MraZ is a bacterial transcriptional regulator. The sequence used here, which may represent one domain of the protein, was: MNFGELWGKMAPNGREISPIEVRLGFMGRYEVSVDQAGRVAIPTKFREILLQTYGEEGSHVVLAPIGPRIKVFPVPVWMERVESELMRLSRMNPLADQVFHLFYNKSVAQQLDSQSRVRIPSEMIEELGLGRKVFVTGQKDYMEIWPPEKWREAEEKFTANYEKTLAELFGGRPKQADA

The starting design was a 70-residue helical minibinder: GLTPEEQRAFNALVKDLAKLLYSFVFSDDLEGVKRQAAGLEAKLEPYRDVPEFDAIRDWLAQIQADLAKR

In silico complex, binder last:
């Protein structure tokens, strides 16, 4: 089936995602409940990007907690990022096994269940302070899971840092100059 | 060998190195990672003449060199 035939079969209501949507990757922010087992449903659009991009491997993700959130990588994306960065380090370093052991123990591989849910380990929920609601956000080639209050704090910090950066680049505008 | 105090410091610094590597790979905050690396460098200073700590310094230097290119 060629590209044009695939497009012609799709209803505007979206039973399959378009090739453009696949190329755009994971985008948007979704509020999702966390169930009593710690499972979070991956938004339908993100699930379809996973499957269209990675086939059967798209049902496997790696949860990598960093700062206030969990980065959720498709396995191929996680492997590429980890492999490219770690392969630059000398494997002849006598600490390699110890450091890699500690490094890999912070991340957890998970498989999406039949309802497209990912289970967050309980210790990760405790460490990040996840409640009954989370934001699932897109970052093109990976997703993130945030406590909503931490996401809002990060947005506030981003705005403040942007203004500070502009002030540093342009020498700042004196505030008392308005008098 | 290392004294018991040096061994405890070594073990703690290996854990700090692993944390730095994790941040180096996954953090979006480049300046934060640079500060973390500088902090580890400072913690290594008392052991500058202890050769067993060279393995930590070598990887830290590689990470810092990569950070400087970004």
């Amino acid at each position: 089936m060629n590209f044009g035939e695939l497009w012609g079969k799709m209803a505007p209501n979206g039973r399959e995602i378009s090739p453009i949507e696949v190329r755009l990757g994971f985008m948007g922010r979704y509020e999702v409940s966390v169930d009593q087992a710690g499972r979070v449903a991956i938004p339908t659009k993100f699930r379809e990007i996973l499957l269209q991009t990675y086939g059967e491997e798209g049902s496997h993700v790696v949860l990598a907690p960093i700062g206030p959130r969990i980065k959720v990588f498709p396995v191929p994306v996680w492997m590429e990022r980890v492999e490219s960065e770690l392969m630059r380090l000398s494997r002849m370093n006598p600490l390699a096994d110890q450091v890699f052991h500690l490094f890999y123990n912070k991340s957890v591989a998970q498989q999406l269940d039949s309802q497209s849910r990912v289970r967050i380990p309980s210790e990760m929920i405790e460490e990040l302070g996840l409640g009954r609601k989370v934001f699932v956000t897109g970052q093109k080639d990976y997703m993130e899971i945030w406590p909503p209050e931490k996401w809002r704090e990060a947005e506030e910090k981003f705005t403040a840092n942007y203004e500070k950066t502009l002030a540093e680049l342009f020498g700042g505008r004196p505030k008392q100059a308005d008098a | 060998g290392l004294t018991p105090e040096e061994q405890r410091a070594f073990n703690a610094l290996v854990k700090d190195l692993a944390k730095l590597l994790y941040s180096f790979v996954f953090s979006d905050d480049l300046e934060g990672v640079k500060r973390q690396a500088a902090g580890l460098e400072a913690k290594l200073e008392p052991y500058r003449d202890v050769p067993e700590f060279d393995a930590i310094r070598d990887w830290l230097a590689q990470i810092q060199a990569d950070l400087a290119k970004r």

The site on MraZ combined a largely helical stretch, from Trp78 to Lys106, with strand residues including Ala64, Ile66 and Lys71. The binder met it mainly through its first and third helices. All structures and binding effects described here came from computation, not experiment. Each trial mutated the template, meaning the best design up to that point.

## Trial 1: W59F/Q62E

Once W59F/Q62E was introduced, the predicted interaction with MraZ strengthened. In the binder's third helix, Phe59 kept the tryptophan's packing against target Leu89, Asn93, Ala96 and Val99, but lost Phe100 and a hydrogen bond to the Ser90 backbone. Glu62 retained the glutamine's own bond to that backbone and leaned on Ser90 instead of Leu89. The smaller ring may have fitted more easily, or the carboxylate may have been a better acceptor. The pair became the template.

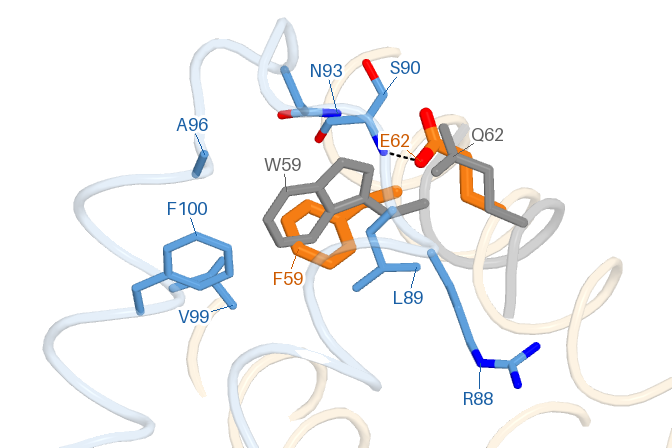
W59F/Q62E near target Leu89, Ser90, Asn93 and Val99, with old side chains gray, new ones orange and target residues blue. Dashes in these pictures mark polar contacts in a single prediction; a bond that most other predictions lack is treated as absent in the text.

## Trial 2: K34R/E62Q

Modelled binding after K34R/E62Q was worse than the template's. Position 34, in the second helix, made no lasting contact as either residue. Gln62 returned to target Leu89 without the Ser90 hydrogen bond, and binder Arg70 lost its salt bridge to target Glu85. This suggested that glutamate suited position 62, although the reversal was not tested alone.

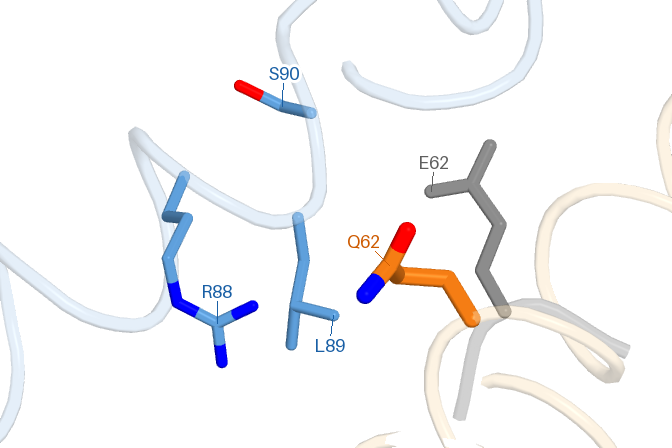
E62Q beside target Arg88, Leu89 and Ser90.

## Trial 3: S27F/A55W

With S27F/A55W in place, the binder was predicted to bind far worse. No reliable complex emerged. Binder Ser27, in a loop, had rested against target Ile66, and Ala55 against Pro94 and Leu95. Either aromatic replacement could have been too bulky.

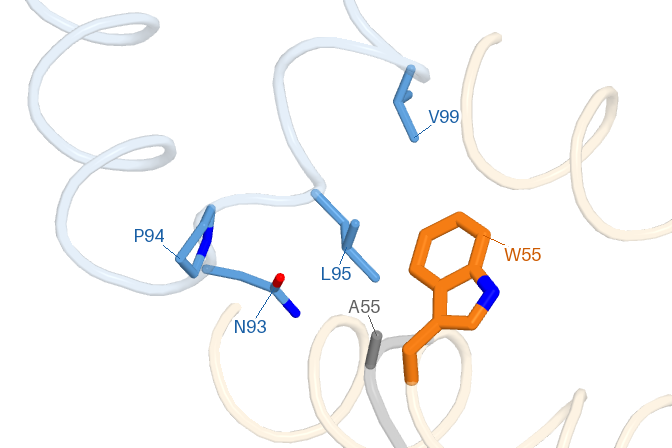
A55W with target Asn93, Pro94, Leu95 and Val99.

## Trial 4: F24Y/I63T

Relative to the template, F24Y/I63T seemed to disfavor the modelled complex. In the first helix, Phe24 had only grazed target Glu85 and Leu89, whereas Tyr24 packed against Glu85 and hydrogen-bonded to it. Position 63 remained at the fringe of Leu89, and binder Val25 shifted from target Val82 to Arg81. The new bond brought no net benefit, perhaps because polar Thr63 weakened the binder's own packing.

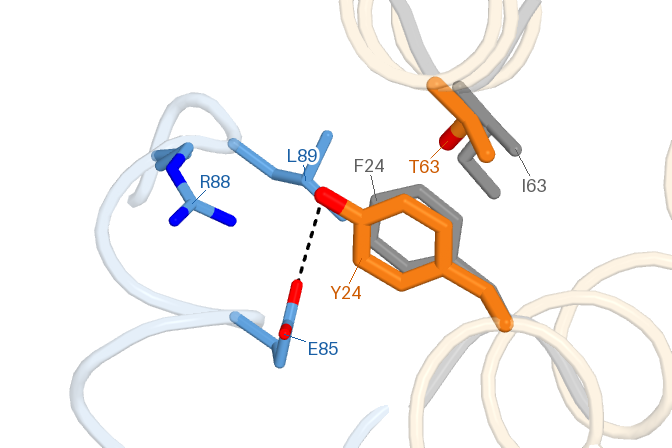
F24Y/I63T near target Glu85, Arg88 and Leu89.

## Trial 5: A18F/F24Y/F26V/D66E

A18F/F24Y/F26V/D66E sharply lowered predicted affinity. Phe26, ending the first helix, had filled a hydrophobic pocket on the target; valine still reached Ala64, Ile66 and Trp78 but lost Phe73, Val82 and Phe103. Binder Glu66 lacked the aspartate's salt bridge to target Arg88. These losses probably outweighed Phe18's added reach to target Phe103 and Lys106, and Tyr24's bond to Glu85.

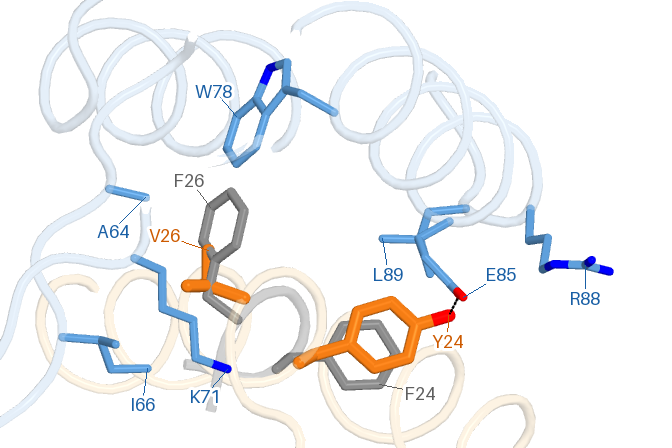
F26V and F24Y among target Ala64, Ile66, Trp78 and Glu85.

## Trial 6: Y22N/F26N

The computed interaction weakened when Y22N/F26N was introduced. Binder Asn22 preserved the tyrosine's hydrogen bond to the target Pro65 backbone, but packed only against Lys106, giving up Ala64, Pro65, Ile66 and Phe103. Asn26 gained a bond to Trp78 while losing packing against it, Val82 and Phe103. Small amides apparently could not replace aromatic rings on this nonpolar surface.

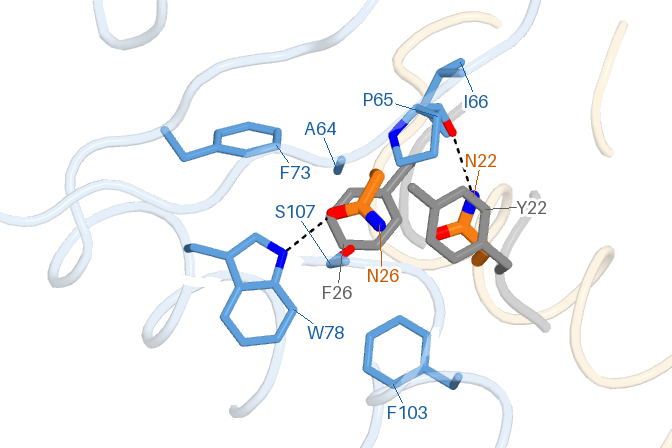
Y22N/F26N with target Pro65, Ile66, Trp78 and Phe103.

## Trial 7: F24L

Predicted binding after F24L was better than the template's. Leu24 only brushed target Glu85, and neighboring binder Val25 gained contact with Arg81. Such small changes did not clearly explain the result, though leucine may have let the helix settle more comfortably. The mutation was carried forward.

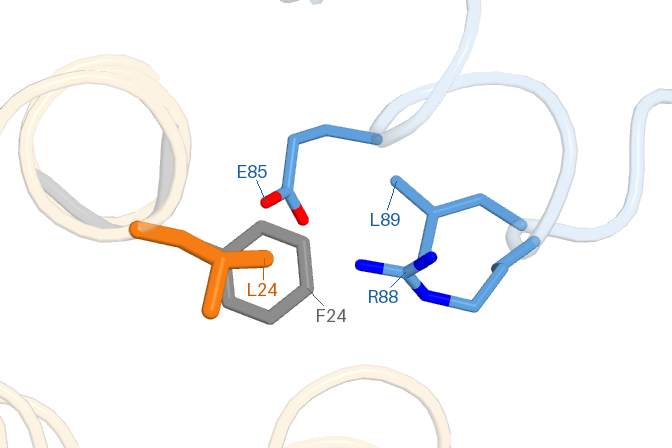
F24L beside target Glu85, Arg88 and Leu89.

## Trial 8: F26T/R70W

Carrying F26T/R70W, the binder was expected to bind much worse. The pose shifted, and neither new residue held a contact. Position 26 lost its pocket and its backbone hydrogen bond to target Lys71, while the binder's last residue lost its salt bridge to Glu85. Removing both anchors plausibly let the binder slide.

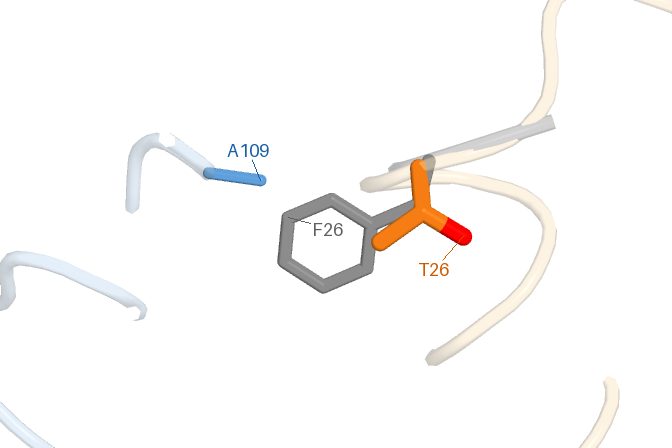
F26T near target Ala109, with the old binder superimposed on the new pose.

## Trial 9: I56E

I56E appeared to strongly disfavor complex formation in the prediction. No dependable pose was found. Ile56, in the third helix, had packed against target Leu95, as had binder Phe10, Val14 and Ala55. A carboxylate in this hydrophobic cluster would be costly to bury and might also disturb the binder's fold.

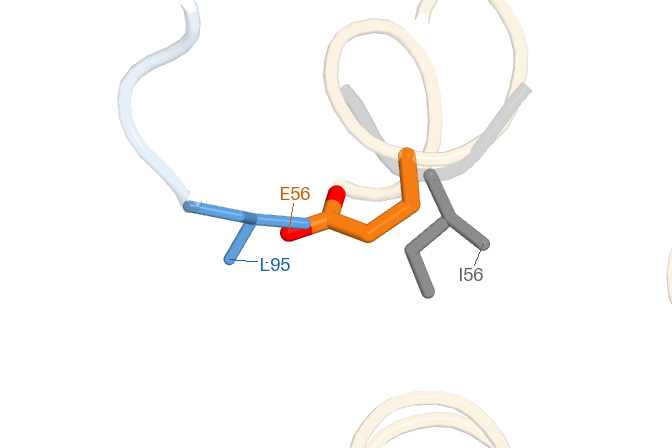
I56E beside target Leu95, with the variant superimposed on the earlier design's pose.

## Trial 10: N11D/K15E/K19D/S23N

N11D/K15E/K19D/S23N improved computed affinity. Along the first helix, Asp19 formed a salt bridge with target Lys106 where lysine had made no stable contact, and Asn23 packed against Ile66, which serine had merely grazed. Asp11 stayed clear of the target, and Glu15 remained marginal to Leu102. Charge pairing was a likely contributor, but no mutation was isolated. All four entered the template.

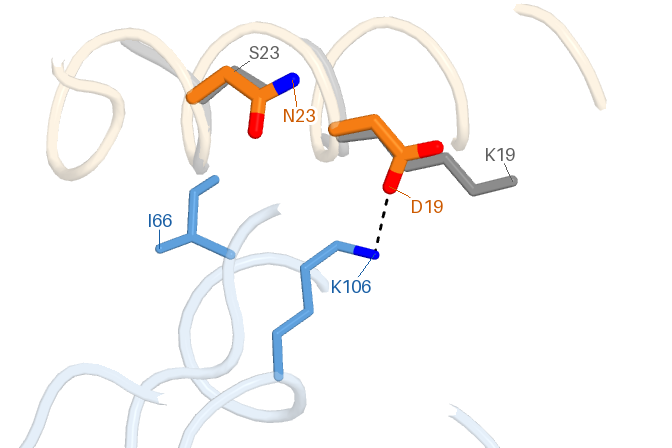
K19D and S23N with target Lys106 and Ile66.

## Trial 11: D19L/F26Y/F59S/R70Y

Once D19L/F26Y/F59S/R70Y was introduced, the modelled interaction weakened greatly. Binder Leu19 touched target Leu102 but gave up the Lys106 salt bridge, and Tyr70 lost the one to Glu85. Ser59 hydrogen-bonded to Asn93 but no longer covered Ala96 and Val99. Tyr26 stayed in its pocket and bonded to Trp78, so the other three mutations seemed the likelier causes.

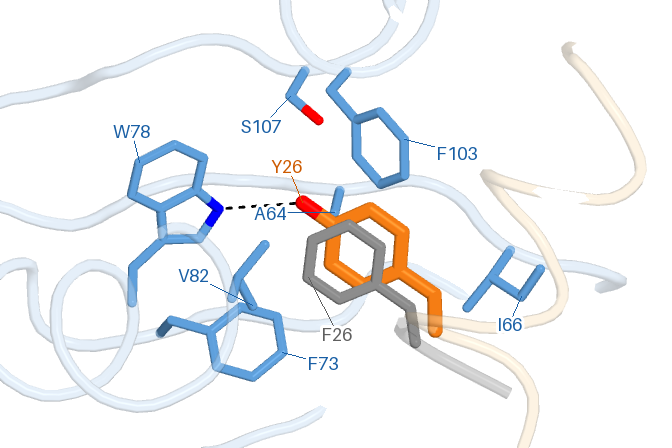
F26Y among target Ile66, Phe73, Trp78 and Phe103.

## Trial 12: V14I/Y22K

Predicted binding after V14I/Y22K fell far below the template's. Binder Ile14 lost valine's contact with target Leu95 and only skimmed Leu102. Lys22 kept Ile66 and Phe103 but lost Ala64, Pro65 and Lys106, including the backbone hydrogen bond. Binder Asp19 also parted from Lys106, which the new positive charge may have repelled.

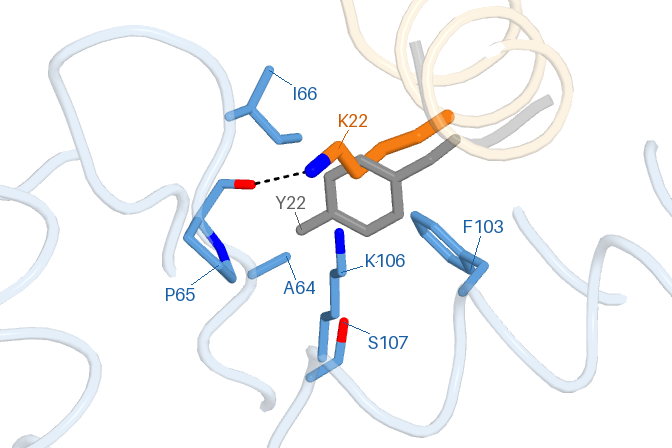
Y22K with target Pro65, Ile66, Phe103 and Lys106.

## Trial 13: A12R/E41H

With A12R/E41H in place, the binder was predicted to bind about as well as before. Neither position, in the first and second helices respectively, engaged the target before or after, which probably explained the tolerance. The template was kept.

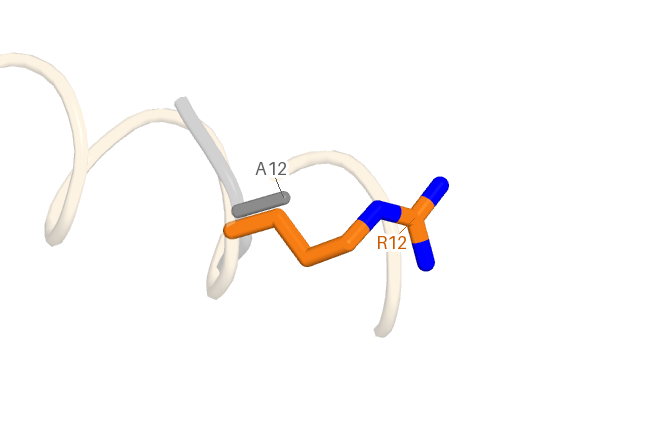
A12R, with no target residue near enough to show.

## Trial 14: V14I/Y22N/E62V/I63V

Against the template, V14I/Y22N/E62V/I63V seemed to heavily disfavor the computed complex. Binder Asn22 touched target Phe103 and Lys106 but left the strand residues, this time losing the Pro65 hydrogen bond too. Val62 kept Leu89, but its side chain could not bond to Ser90. Ile14 held Leu95 and added Gln98, and Val63 stayed peripheral, so suspicion fell mainly on positions 22 and 62.

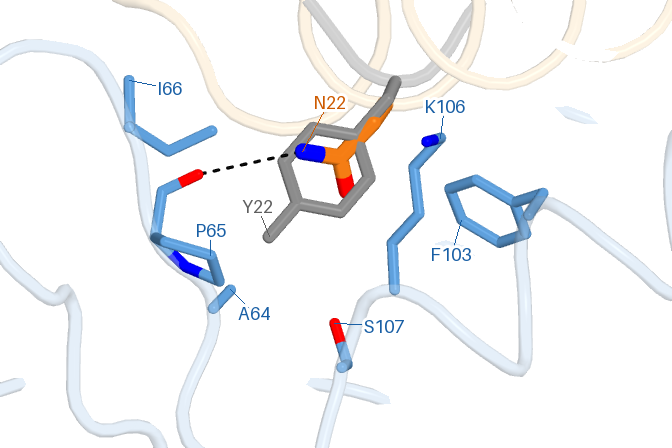
Y22N with target Ala64, Pro65, Ile66 and Phe103.

## Trial 15: L21V

L21V worsened predicted affinity. Leu21, in the first helix, had reached target Leu86, Leu89, Phe100 and Phe103. Valine gained Val99 but lost Leu86 and Phe100. Hydrophobicity alone was apparently insufficient, and leucine's length probably mattered.

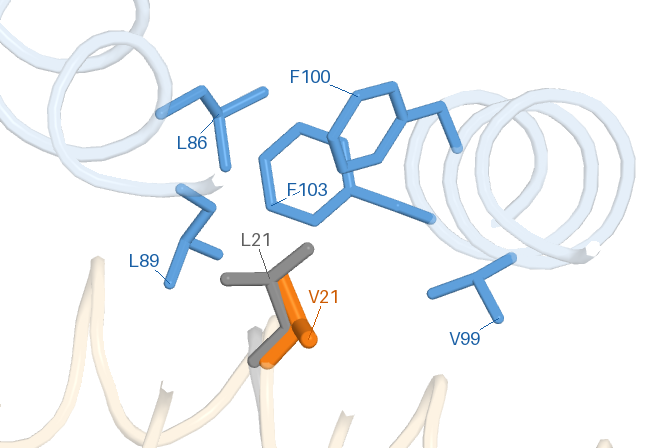
L21V among target Leu86, Leu89, Val99, Phe100 and Phe103.

## Trial 16: L24G/F26Y/A55I/E62D

The predicted interaction weakened with L24G/F26Y/A55I/E62D. Binder Tyr26 again bonded to target Trp78, and Ile55 reproduced alanine's contacts. The shorter Asp62 lost the Ser90 hydrogen bond, while Gly24 made no contact and may have loosened its helix. The loss could not be assigned to one mutation.

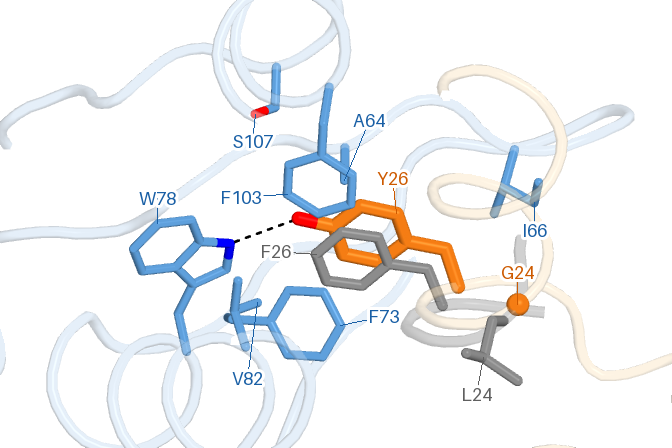
F26Y and L24G, with target Ile66, Phe73, Trp78 and Phe103.

## Trial 17: G39D

Modelled binding after G39D was on par with the template's. Position 39, in the second helix, remained outside the interface. Binder Val25 and Glu62 lost contact with target Val82 and Leu89 respectively, without evident cost. The template was retained.

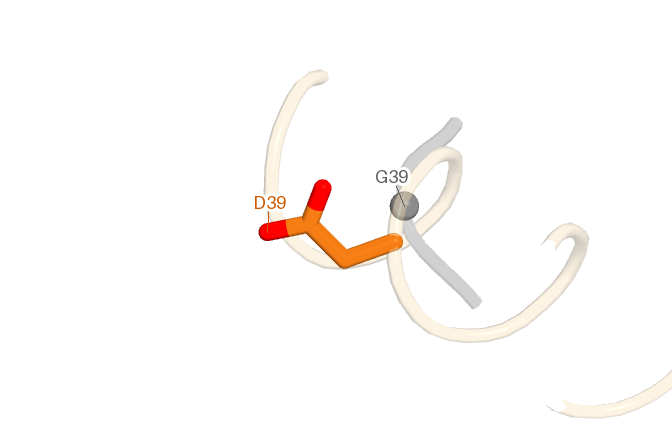
G39D, with no target residue within drawing range.

## What MraZ wants from a binder

The best design came from trial 10 and combined N11D/K15E/K19D/S23N with F24L and W59F/Q62E. It had a confidently modelled interface and was predicted to bind far better than the starting design: GLTPEEQRAFDALVEDLADLLYNLVFSDDLEGVKRQAAGLEAKLEPYRDVPEFDAIRDFLAEIQADLAKR

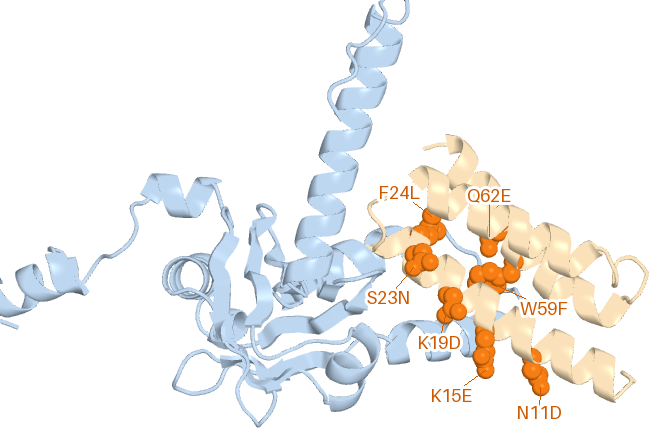
The final complex, with the target pale blue, the binder pale orange and side chains that differ from the start as orange spheres.

The predictions favored a hydrophobic center: binder Leu21 reaching target Leu86 and Phe100, Tyr22 spanning Pro65 to Lys106, and Phe26 in the pocket by Phe73 and Trp78. On the third helix, they favored Ile56 against target Leu95 and Phe59 over Ala96 and Val99. At peripheral position 24, leucine was preferred to phenylalanine.

Around this center, the favored design paired binder Asp19 with target Lys106, Asp28 with Arg69 and Lys71, Asp66 with Arg88, and Arg70 with Glu85, while Glu62 bonded to the Ser90 backbone. Binder positions 12, 39 and 41 tolerated the changes tried.

The clearest predicted penalties, each seen with a single mutation, came from shortening Leu21 and putting an acid at position 56. Combined mutations also argued against losing the rings at 22, 26 and 59, replacing Glu62, or adding large aromatics at 27 and 55 together. New hydrogen bonds did not rescue variants that gave up hydrophobic packing.